# A helical minibinder against a Eubacteriales GNAT family acetyltransferase

The surface this binder covers is mostly loop: a glycine-tryptophan-arginine stretch with accessible backbone, a proline-bearing turn, and outlying tyrosine and isoleucine side chains. It belongs to a GNAT family acetyltransferase from Eubacteriales, possibly one domain of a larger protein. All structures and binding effects here are computed, not measured.

Target sequence: MITYIDQNLQPDHINQVRLAVGWRALDEARYAEALQKTVYALMAYDDDRPVGLARLIGDGICYVIVDVAVDPAYQKQGIGKTLVLQLLEYVRRQLDKDQDCKILLNASYGKEDFYQKLGFQKMHTGTGMQLILSR

Starting binder, 85 residues: MTFVEMLQGTGFELPPREAERVQRAVDAGASPEEIQAILKELGSGFTAEVVREQLEVVKSTEGRPPEEQVIAFQRVIERAARARR

Predicted starting complex, target first:
Amino acid sequence: MITYIDQNLQPDHINQVRLAVGWRALDEARYAEALQKTVYALMAYDDDRPVGLARLIGDGICYVIVDVAVDPAYQKQGIGKTLVLQLLEYVRRQLDKDQDCKILLNASYGKEDFYQKLGFQKMHTGTGMQLILSR
Amino acid sequence: MTFVEMLQGTGFELPPREAERVQRAVDAGASPEEIQAILKELGSGFTAEVVREQLEVVKSTEGRPPEEQVIAFQRVIERAARARR
């Protein structure tokens, strides 16, 4: 049974989902600090097993969805859709009447249709840029 | 695309120095086990078999569009994750 939790997220469980999708594990203490600065995040569980993750950062005018990941063995069950829709509902609740905001994300290759069905549009005015900065 | 470029395209992000370290090992012909050991130090959960298959994707997709190369690289990861179920 798939359940969704948005309280007391555990960095070691987050790393299990990250590793399942082929991402690197991150330092647990550092991730715990990042969660304190995170606007909203939630995880999906199959009983005790963490199987999905989504995270929202931002300031009310602009948000970025990061860390959308679903264990490949659990894909095509609507988990990813539920995770993202919960982030969108959270943002919607923060808006006063007549306010709007911008929500950005980077869609992995092959996921464009998934996000378009949730209301995202391809950016037509530019290219996303990233820098991986180290000390 | 190089091994490291494909890897980063799937979401395994590395600082430039560590990315160069991994790619130098690949370019020097290191075994999948040696590459896996380096990646494990960097936070990977890949097995040596996954790394072996990823190296094969680099060769077999040479010349294809980058998005196809990254998708093929990711499928190795996804198949391994499903096989553990």
């Amino acid at each position: 049974m798939i359940t969704y939790i948005d309280q007391n997220l555990q960095p070691d469980h987050i790393n299990q989902v990250r590793l399942a999708v082929g991402w690197r594990a991150l330092d647990e203490a550092r991730y715990a600090e990042a969660l304190q600065k995170t606007v909203y995040a939630l995880m999906a569980y199959d009983d005790d097993r963490p199987v999905g993750l989504a995270r929202l950062i931002g300031d009310g005018i602009c948000y970025v969805i990061v860390d959308v990941a679903v264990d490949p063995a659990y894909q095509k069950q609507g988990i990813g859709k539920t995770l993202v829709l919960q982030l969108l509902e959270y943002v919607r609740r923060q808006l006063d009447k007549d306010q709007d905001c911008k929500i950005l994300l980077n869609a992995s290759y092959g996921k464009e249709d998934f996000y378009q069905k949730l209301g995202f549009q391809k950016m037509h005015t530019g290219t996303g840029m990233q820098l991986i900065l180290s000390r | 695309m190089t091994f490291v470029e494909m890897l980063q395209g799937t979401g395994f992000e590395l600082p430039p120095r560590e990315a160069e370290r991994v790619q130098r090992a690949v370019d020097a012909g290191a075994s999948p086990e040696e590459i896996q050991a380096i990646l494990k130090e960097l936070g990977s959960g890949f097995t040596a078999e996954v790394v072996r298959e990823q190296l094969e994707v680099v060769k077999s997709t040479e010349g294809r569009p980058p998005e196809e190369q990254v998708i093929a690289f990711q499928r190795v990861i996804e198949r391994a994750a499903r096989a553990r179920r």

Initially, binder loops meet the target's Gly22 to Ala25 and Ile132, while binder helix 5 runs from target Tyr109 to Pro72. Mutations always refer to the binder, and each variant is built on the current lead and compared with it.

## p.Pro66Glu + p.Glu67Arg + p.Glu78Tyr

This variant is expected to be a stronger binder and becomes the current lead. On helix 5, Arg67 keeps the contact with target Tyr109 and adds a salt bridge to target Glu112. Tyr78 extends a contact with target Pro72 to Val21 and Gln75, and binder Arg82 gains a hydrogen bond to that glutamine. Position 66 stays peripheral. Charge pairing and broader packing could both contribute.

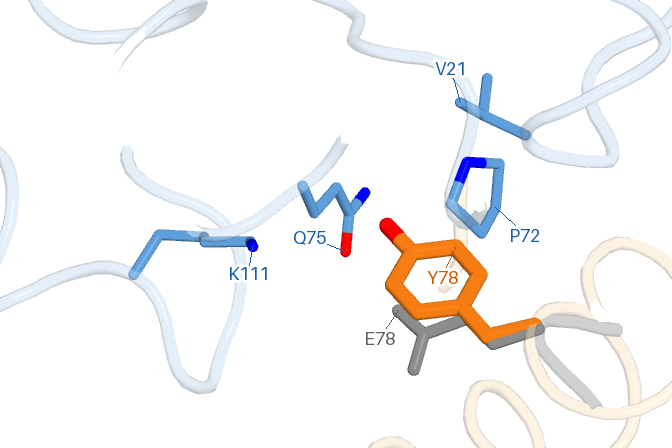
Binder p.Glu78Tyr beside target Val21, Pro72 and Gln75, with the old side chain gray, the new one orange and target residues blue. Throughout, dashed lines are the polar contacts of just the one model drawn; the text follows the consensus of the predictions, so the two can differ.

## p.Glu13Ile + p.Phe46Tyr + p.Gln74His

The prediction is a large loss. Ile13 preserves the loop's contacts with target Arg24 and Ile132, and Tyr46 adds a hydrogen bond to target Gly22's backbone. His74 gives up a faint touch on target Tyr109, and binder Arg82 loses its bond to target Gln75. These modest changes hardly explain the drop.

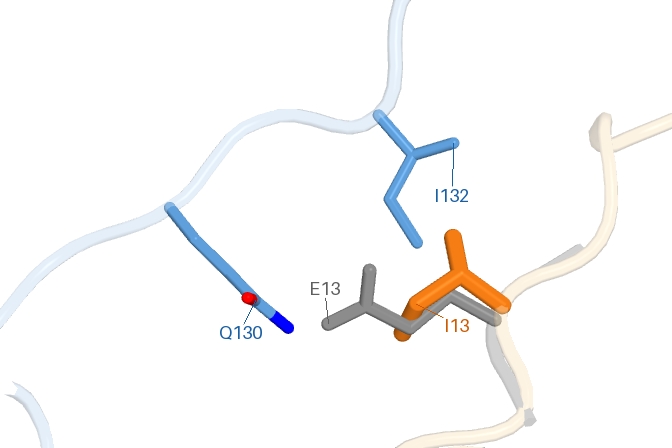
Binder p.Glu13Ile near target Gln130 and Ile132.

## p.Thr10Met + p.Arg82His + p.Arg84Val

This combination comes out far behind in the prediction, without a reliable docked position. In the lead, binder Thr10 makes a backbone hydrogen bond to target Trp23, Arg82 bonds to target Pro72 and Gln75, and Arg84 only brushes target Ala20. Histidine may lack arginine's reach, but the cause is unresolved.

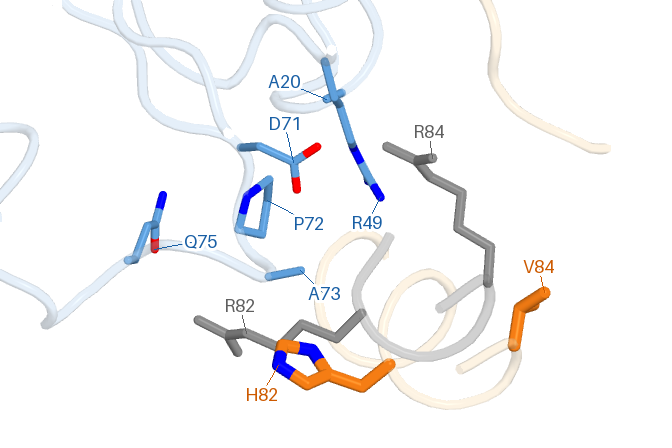
Binder p.Arg82His + p.Arg84Val, laid onto the earlier design's pose, near target Ala20, Pro72, Ala73 and Gln75.

## p.Leu42Glu + p.Phe46Leu + p.Arg67Glu + p.Arg82Val

A weaker binder is expected. Glu42 in helix 3 gains a salt bridge to target Arg24, but Glu67 forfeits the one to target Glu112. Leu46 scarcely reaches target Gly22, and Val82 retains packing against target Pro72 without arginine's hydrogen bonds. One new ion pair apparently cannot cover these losses.

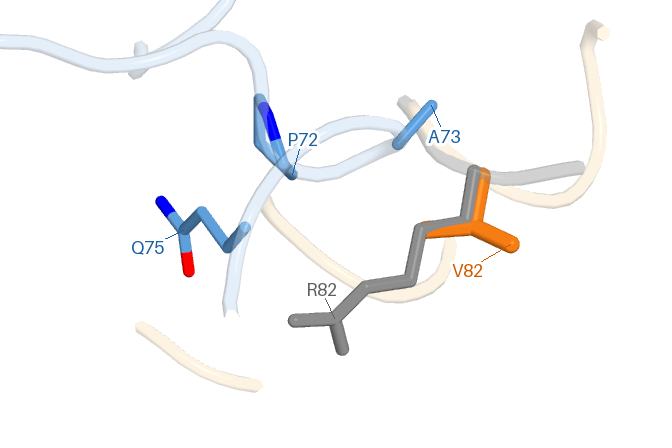
Binder p.Arg82Val beside target Pro72, Ala73 and Gln75.

## p.Gln8Met + p.Thr10Phe + p.Arg67Glu + p.Tyr78Asp

The predicted loss is large, and no trustworthy complex emerges. Binder Gln8 is marginal, but Thr10 adjoins target Trp23. The helix 5 mutations remove both the positive partner for target Glu112 and the ring covering target Val21 and Pro72, plausibly a costly pairing.

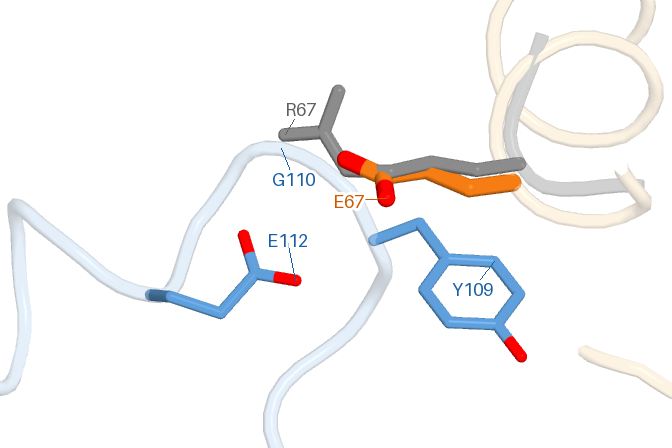
Binder p.Arg67Glu with target Tyr109, Gly110 and Glu112.

## p.Gln8Met + p.Phe12Trp + p.Gly43Ile

Here the variant falls far behind in the prediction, its placement uncertain. In the lead, binder Phe12 rests against target Trp23 and Arg24, and Gly43 pairs backbone to backbone with target Ala25. Extra bulk in either loop could disturb that close fit.

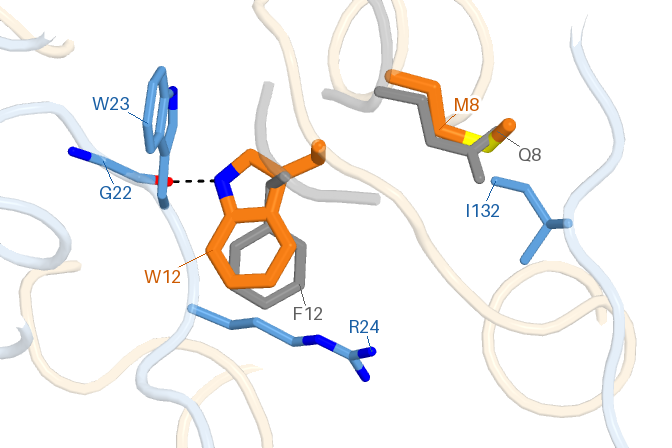
Binder p.Phe12Trp + p.Gln8Met with target Gly22, Trp23, Arg24 and Ile132.

## p.Pro15Leu + p.Glu66Asp + p.Val70Ile

A much weaker binder is predicted, again with no dependable pose. Binder Pro15 had lain against target Ile132, with Val70 and, faintly, Glu66 at target Tyr109. The two helix substitutions are conservative, and the old contacts do not identify a cause.

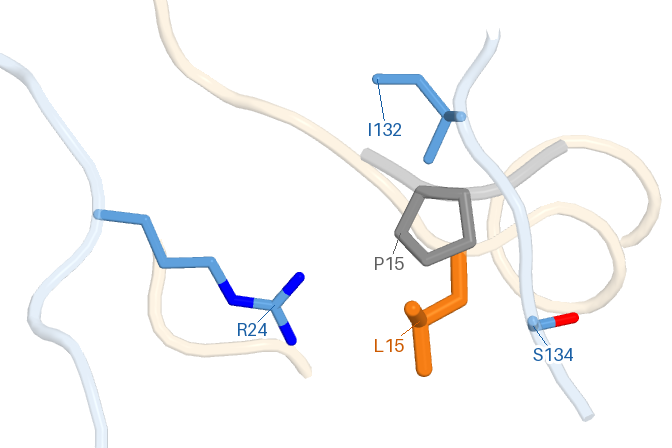
Binder p.Pro15Leu with target Arg24, Ile132 and Ser134.

## p.Gln8Met + p.Pro15Thr + p.Pro16Gln + p.Gln74Arg

This set brings a predicted gain and becomes the current lead. Where glutamine only grazed target Tyr109, the longer Arg74 hydrogen-bonds to its backbone. Thr15 keeps the contact with target Ile132, while Met8 and Gln16 drop their faint ones. Unchanged binder Glu18 now forms a salt bridge with target Arg24, perhaps because removing two prolines lets the start of helix 2 adjust. Either new polar contact could explain the gain.

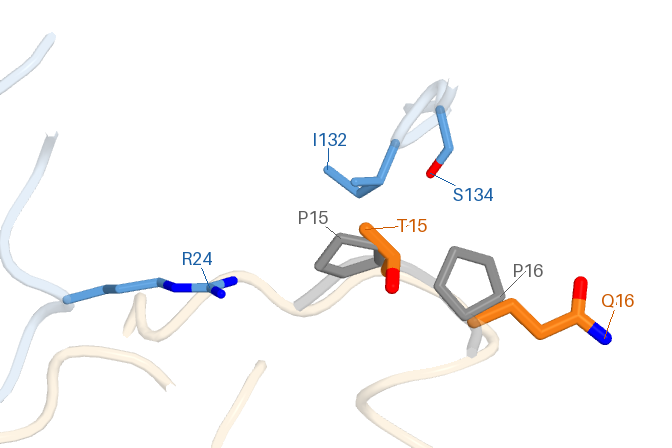
Binder p.Pro15Thr + p.Pro16Gln near target Arg24, Ile132 and Ser134.

## p.Glu18Ile + p.Arg67Lys + p.Val70Arg + p.Arg82His

The outcome is a large predicted loss, with docking too uncertain to interpret. Ile18 cannot form the salt bridge to target Arg24, Arg70 puts charge where valine met target Tyr109, and His82 shortens a hydrogen-bond donor at the target's Pro72 turn. Lys67 at least conserves the charge facing target Glu112.

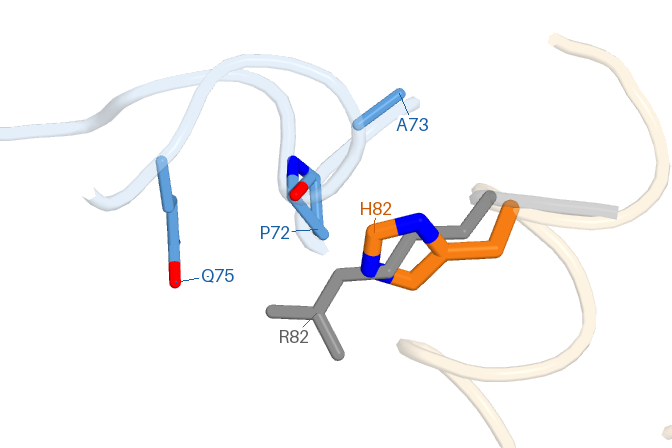
Binder p.Arg82His with target Pro72, Ala73 and Gln75.

## p.Val70Asp + p.Ala81Val + p.Arg85Gln

This variant is expected to bind much more weakly. Gln85 replaces a like-charge encounter with target Arg49 by a hydrogen bond, but loses its packing and hydrogen bond with target Tyr74. Val81 still meets target Pro72, and Asp70 still meets target Tyr109, although a carboxylate probably suits that ring less well than valine.

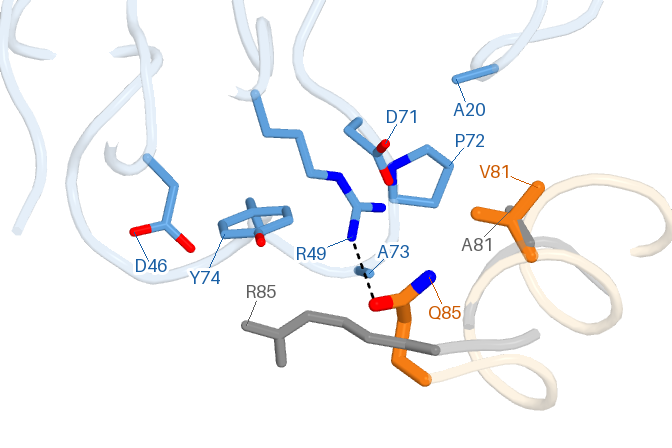
Binder p.Arg85Gln + p.Ala81Val near target Arg49, Pro72, Ala73 and Tyr74.

## p.Glu13Asp + p.Val70Ile + p.Arg75Glu

These mutations come out ahead in the prediction and are carried forward. Asp13 keeps the backbone bond to target Arg24 and the contact with Ile132, Ile70 remains against target Tyr109, and position 75 stays off the interface. Binder Arg82 actually loses its hydrogen bonds to target Pro72 and Gln75, so the contacts do not explain the gain. Isoleucine's extra carbon might improve packing, though it also appeared in an earlier predicted loss.

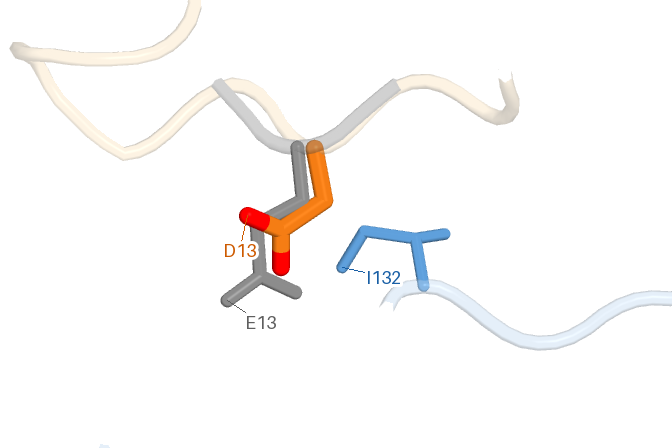
Binder p.Glu13Asp beside target Ile132.

## p.Phe46His + p.Tyr78His + p.Arg82Met

The prediction puts this variant behind. His46 still covers target Gly22, but His78 holds only target Pro72, releasing Val21 and Gln75. Met82 keeps target Ala73 and leaves Pro72. Thinner coverage of this turn is a reasonable explanation.

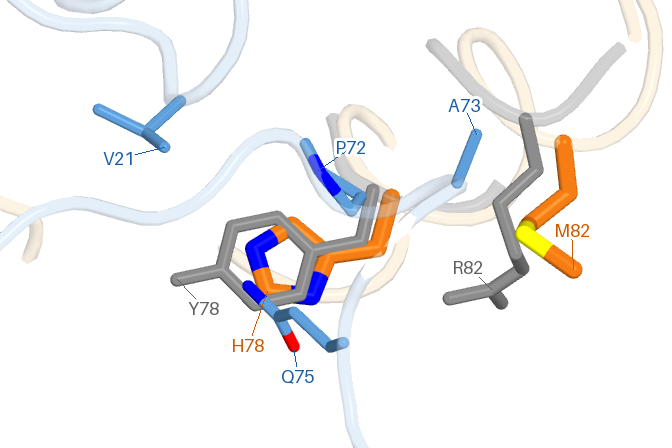
Binder p.Tyr78His + p.Arg82Met near target Val21, Pro72, Ala73 and Gln75.

## p.Met8Gln + p.Glu18Trp + p.Phe46Thr

A large loss is predicted. None of the new residues holds a lasting contact: the salt bridge to target Arg24 disappears, as do the ring over target Gly22 and position 8's light touch on target Gln130 and Ile132. Binder Asp13 also loses its backbone bond to Arg24, suggesting a general loosening along this target loop.

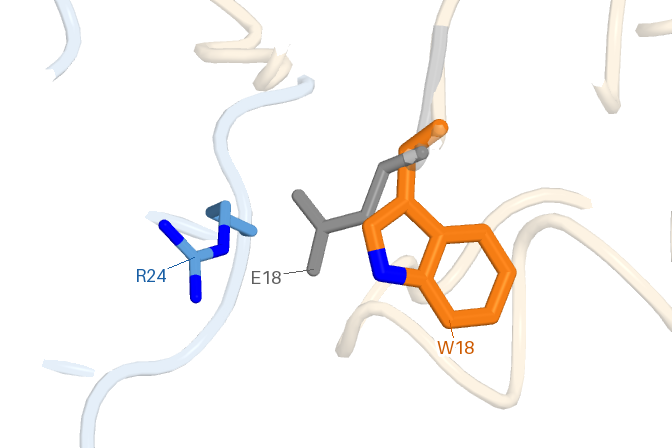
Binder p.Glu18Trp near target Arg24.

## p.Gly11Tyr + p.Leu42Met + p.Tyr78Asp

This design ends up far behind in the prediction. Tyr11 reaches target Val21 and Gly22, Met42 preserves the backbone bond to target Arg24, and binder Ile71 picks up target Gly110. However, Asp78 retains only target Pro72, binder Thr10 and Phe12 let go of target Trp23, and binder Ile77 leaves Gly22. The new ring may displace established contacts.

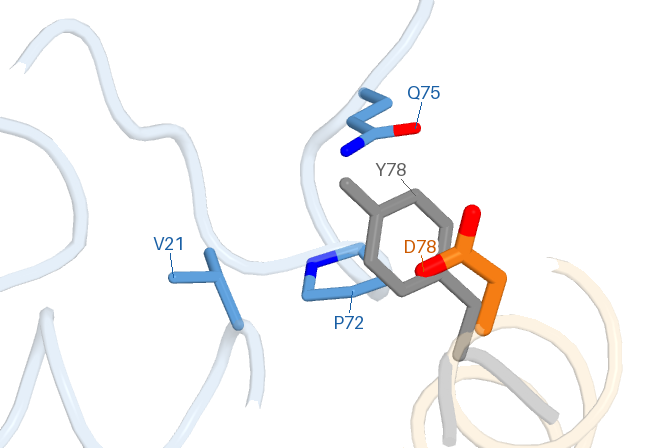
Binder p.Tyr78Asp beside target Val21, Pro72 and Gln75.

## p.Phe12Asp + p.Gly43Tyr + p.Tyr78Phe

Expected binding is much weaker. Asp12 only skims target Trp23 and Arg24, and Tyr43 leans on those residues at the expense of glycine's backbone bond to target Ala25. Phe78 retains all three of tyrosine's partners, which points toward the loop mutations as the likelier cause.

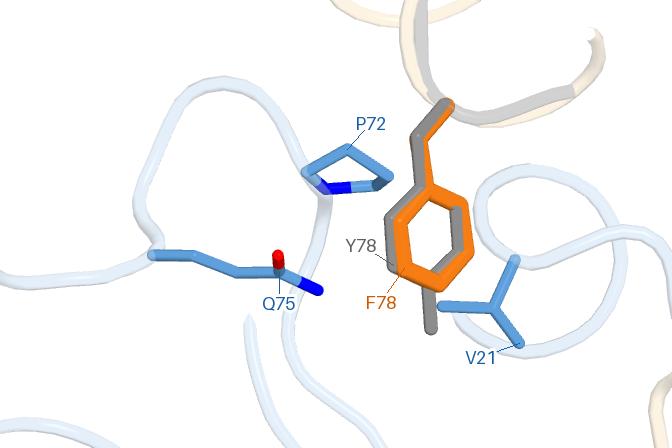
Binder p.Tyr78Phe beside target Val21, Pro72 and Gln75.

## p.Ser44Asn + p.Phe46Tyr + p.Arg67Lys

Predicted binding is essentially unchanged, so the current lead stays. Asn44 adds hydrogen bonds to the backbone of target Leu19 and Trp23, and Tyr46 adds one to target Gly22. Lys67 preserves the salt bridge to target Glu112. Binder Phe12 loses its packing against Trp23, possibly offsetting the additions.

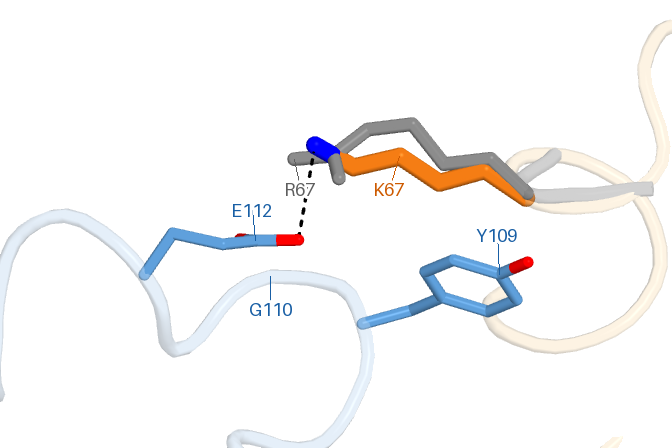
Binder p.Arg67Lys near target Tyr109, Gly110 and Glu112.

## p.Leu14Tyr + p.Leu42Glu + p.Phe46Ala

This trio gives a large predicted loss. Tyr14 remains peripheral, and Glu42 keeps the backbone bond to target Arg24 with no salt bridge this time. Binder Thr15 gains target Ser134, but Ala46 no longer reaches target Gly22. As with leucine and threonine, removing this ring accompanies a setback.

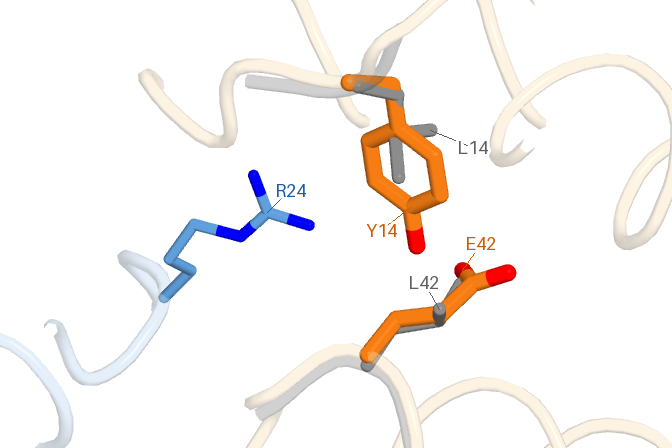
Binder p.Leu14Tyr + p.Leu42Glu near target Arg24.

## p.Gly11Ser + p.Arg67Lys + p.Arg74Gln

The variant is expected to be a weaker binder. Lys67 again pairs with target Glu112, but Gln74 loses the bond to target Tyr109's backbone and merely brushes target Val21. Ser11 settles against target Trp23 while binder Thr10 loses its bond there. The two missing hydrogen bonds probably matter.

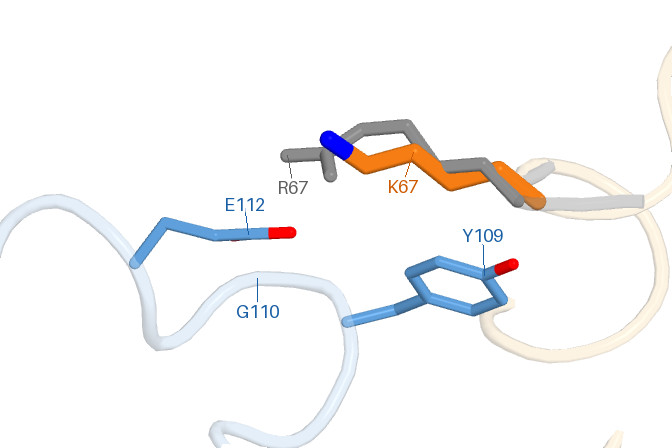
Binder p.Arg67Lys beside target Tyr109, Gly110 and Glu112.

## p.Gly45Leu + p.Arg67Tyr + p.Ile77Tyr

The result is a predicted loss. Leu45 makes fuller contact with target Leu19, while Tyr77 bonds to that residue's backbone and extends from target Gly22 to Val21. Tyr67 stays against target Tyr109 but cannot form the salt bridge to Glu112, which may outweigh the added packing.

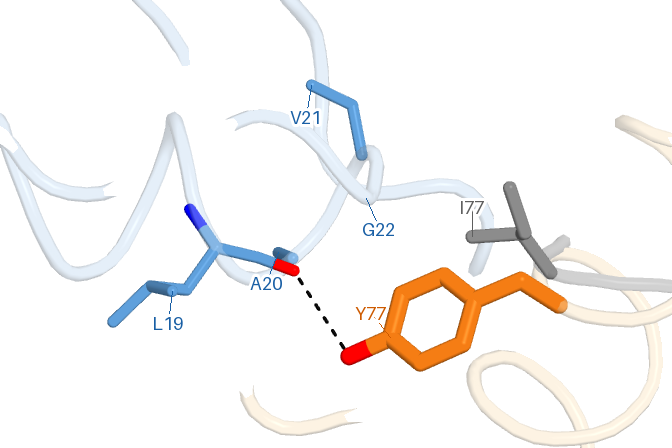
Binder p.Ile77Tyr near target Leu19, Ala20, Val21 and Gly22.

## The overall lead

The best design is the one completed by p.Glu13Asp + p.Val70Ile + p.Arg75Glu, retaining both earlier accepted sets. Its interface is modelled confidently, and it is expected to be a far stronger binder than the start.

Final sequence: MTFVEMLMGTGFDLTQREAERVQRAVDAGASPEEIQAILKELGSGFTAEVVREQLEVVKSTEGRPEREQIIAFREVIYRAARARR

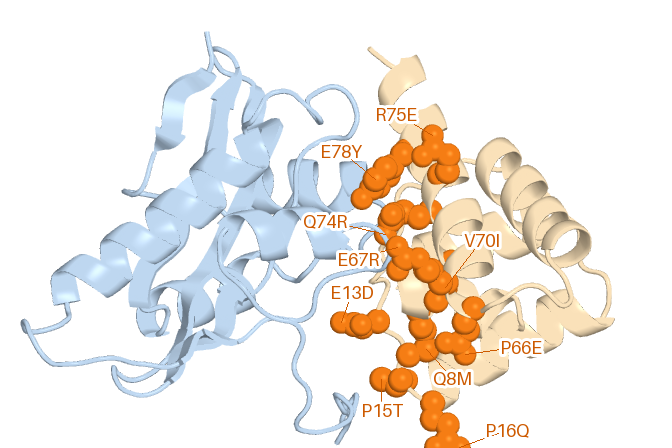
The final complex, with the target pale blue, the binder pale orange and side chains that differ from the start as orange spheres.

## What this target wants

Since mutations came in groups, individual preferences are inferences. Along the target's Gly22 to Ala25 loop, the predictions favor backbone hydrogen bonds from binder positions 10, 13, 42 and 43, with Phe12 against target Trp23 and Arg24 and an acid at 18 pairing with that arginine. They also favor a ring at binder 46, probably because target Gly22 has no side chain to shield its backbone.

On binder helix 5, they favor arginine or lysine at 67 for target Glu112, aliphatic residues at 70 and 71 against target Tyr109, and arginine at 74 reaching its backbone. A large aromatic at binder 78 spans target Val21, Pro72 and Gln75, flanked by binder Ile77, Ala81, Arg82 and Arg85.

The predictions argue against bulk at binder Gly11 or Gly43, charge at 70, smaller polar residues at 78, and trading either salt bridge for contacts elsewhere.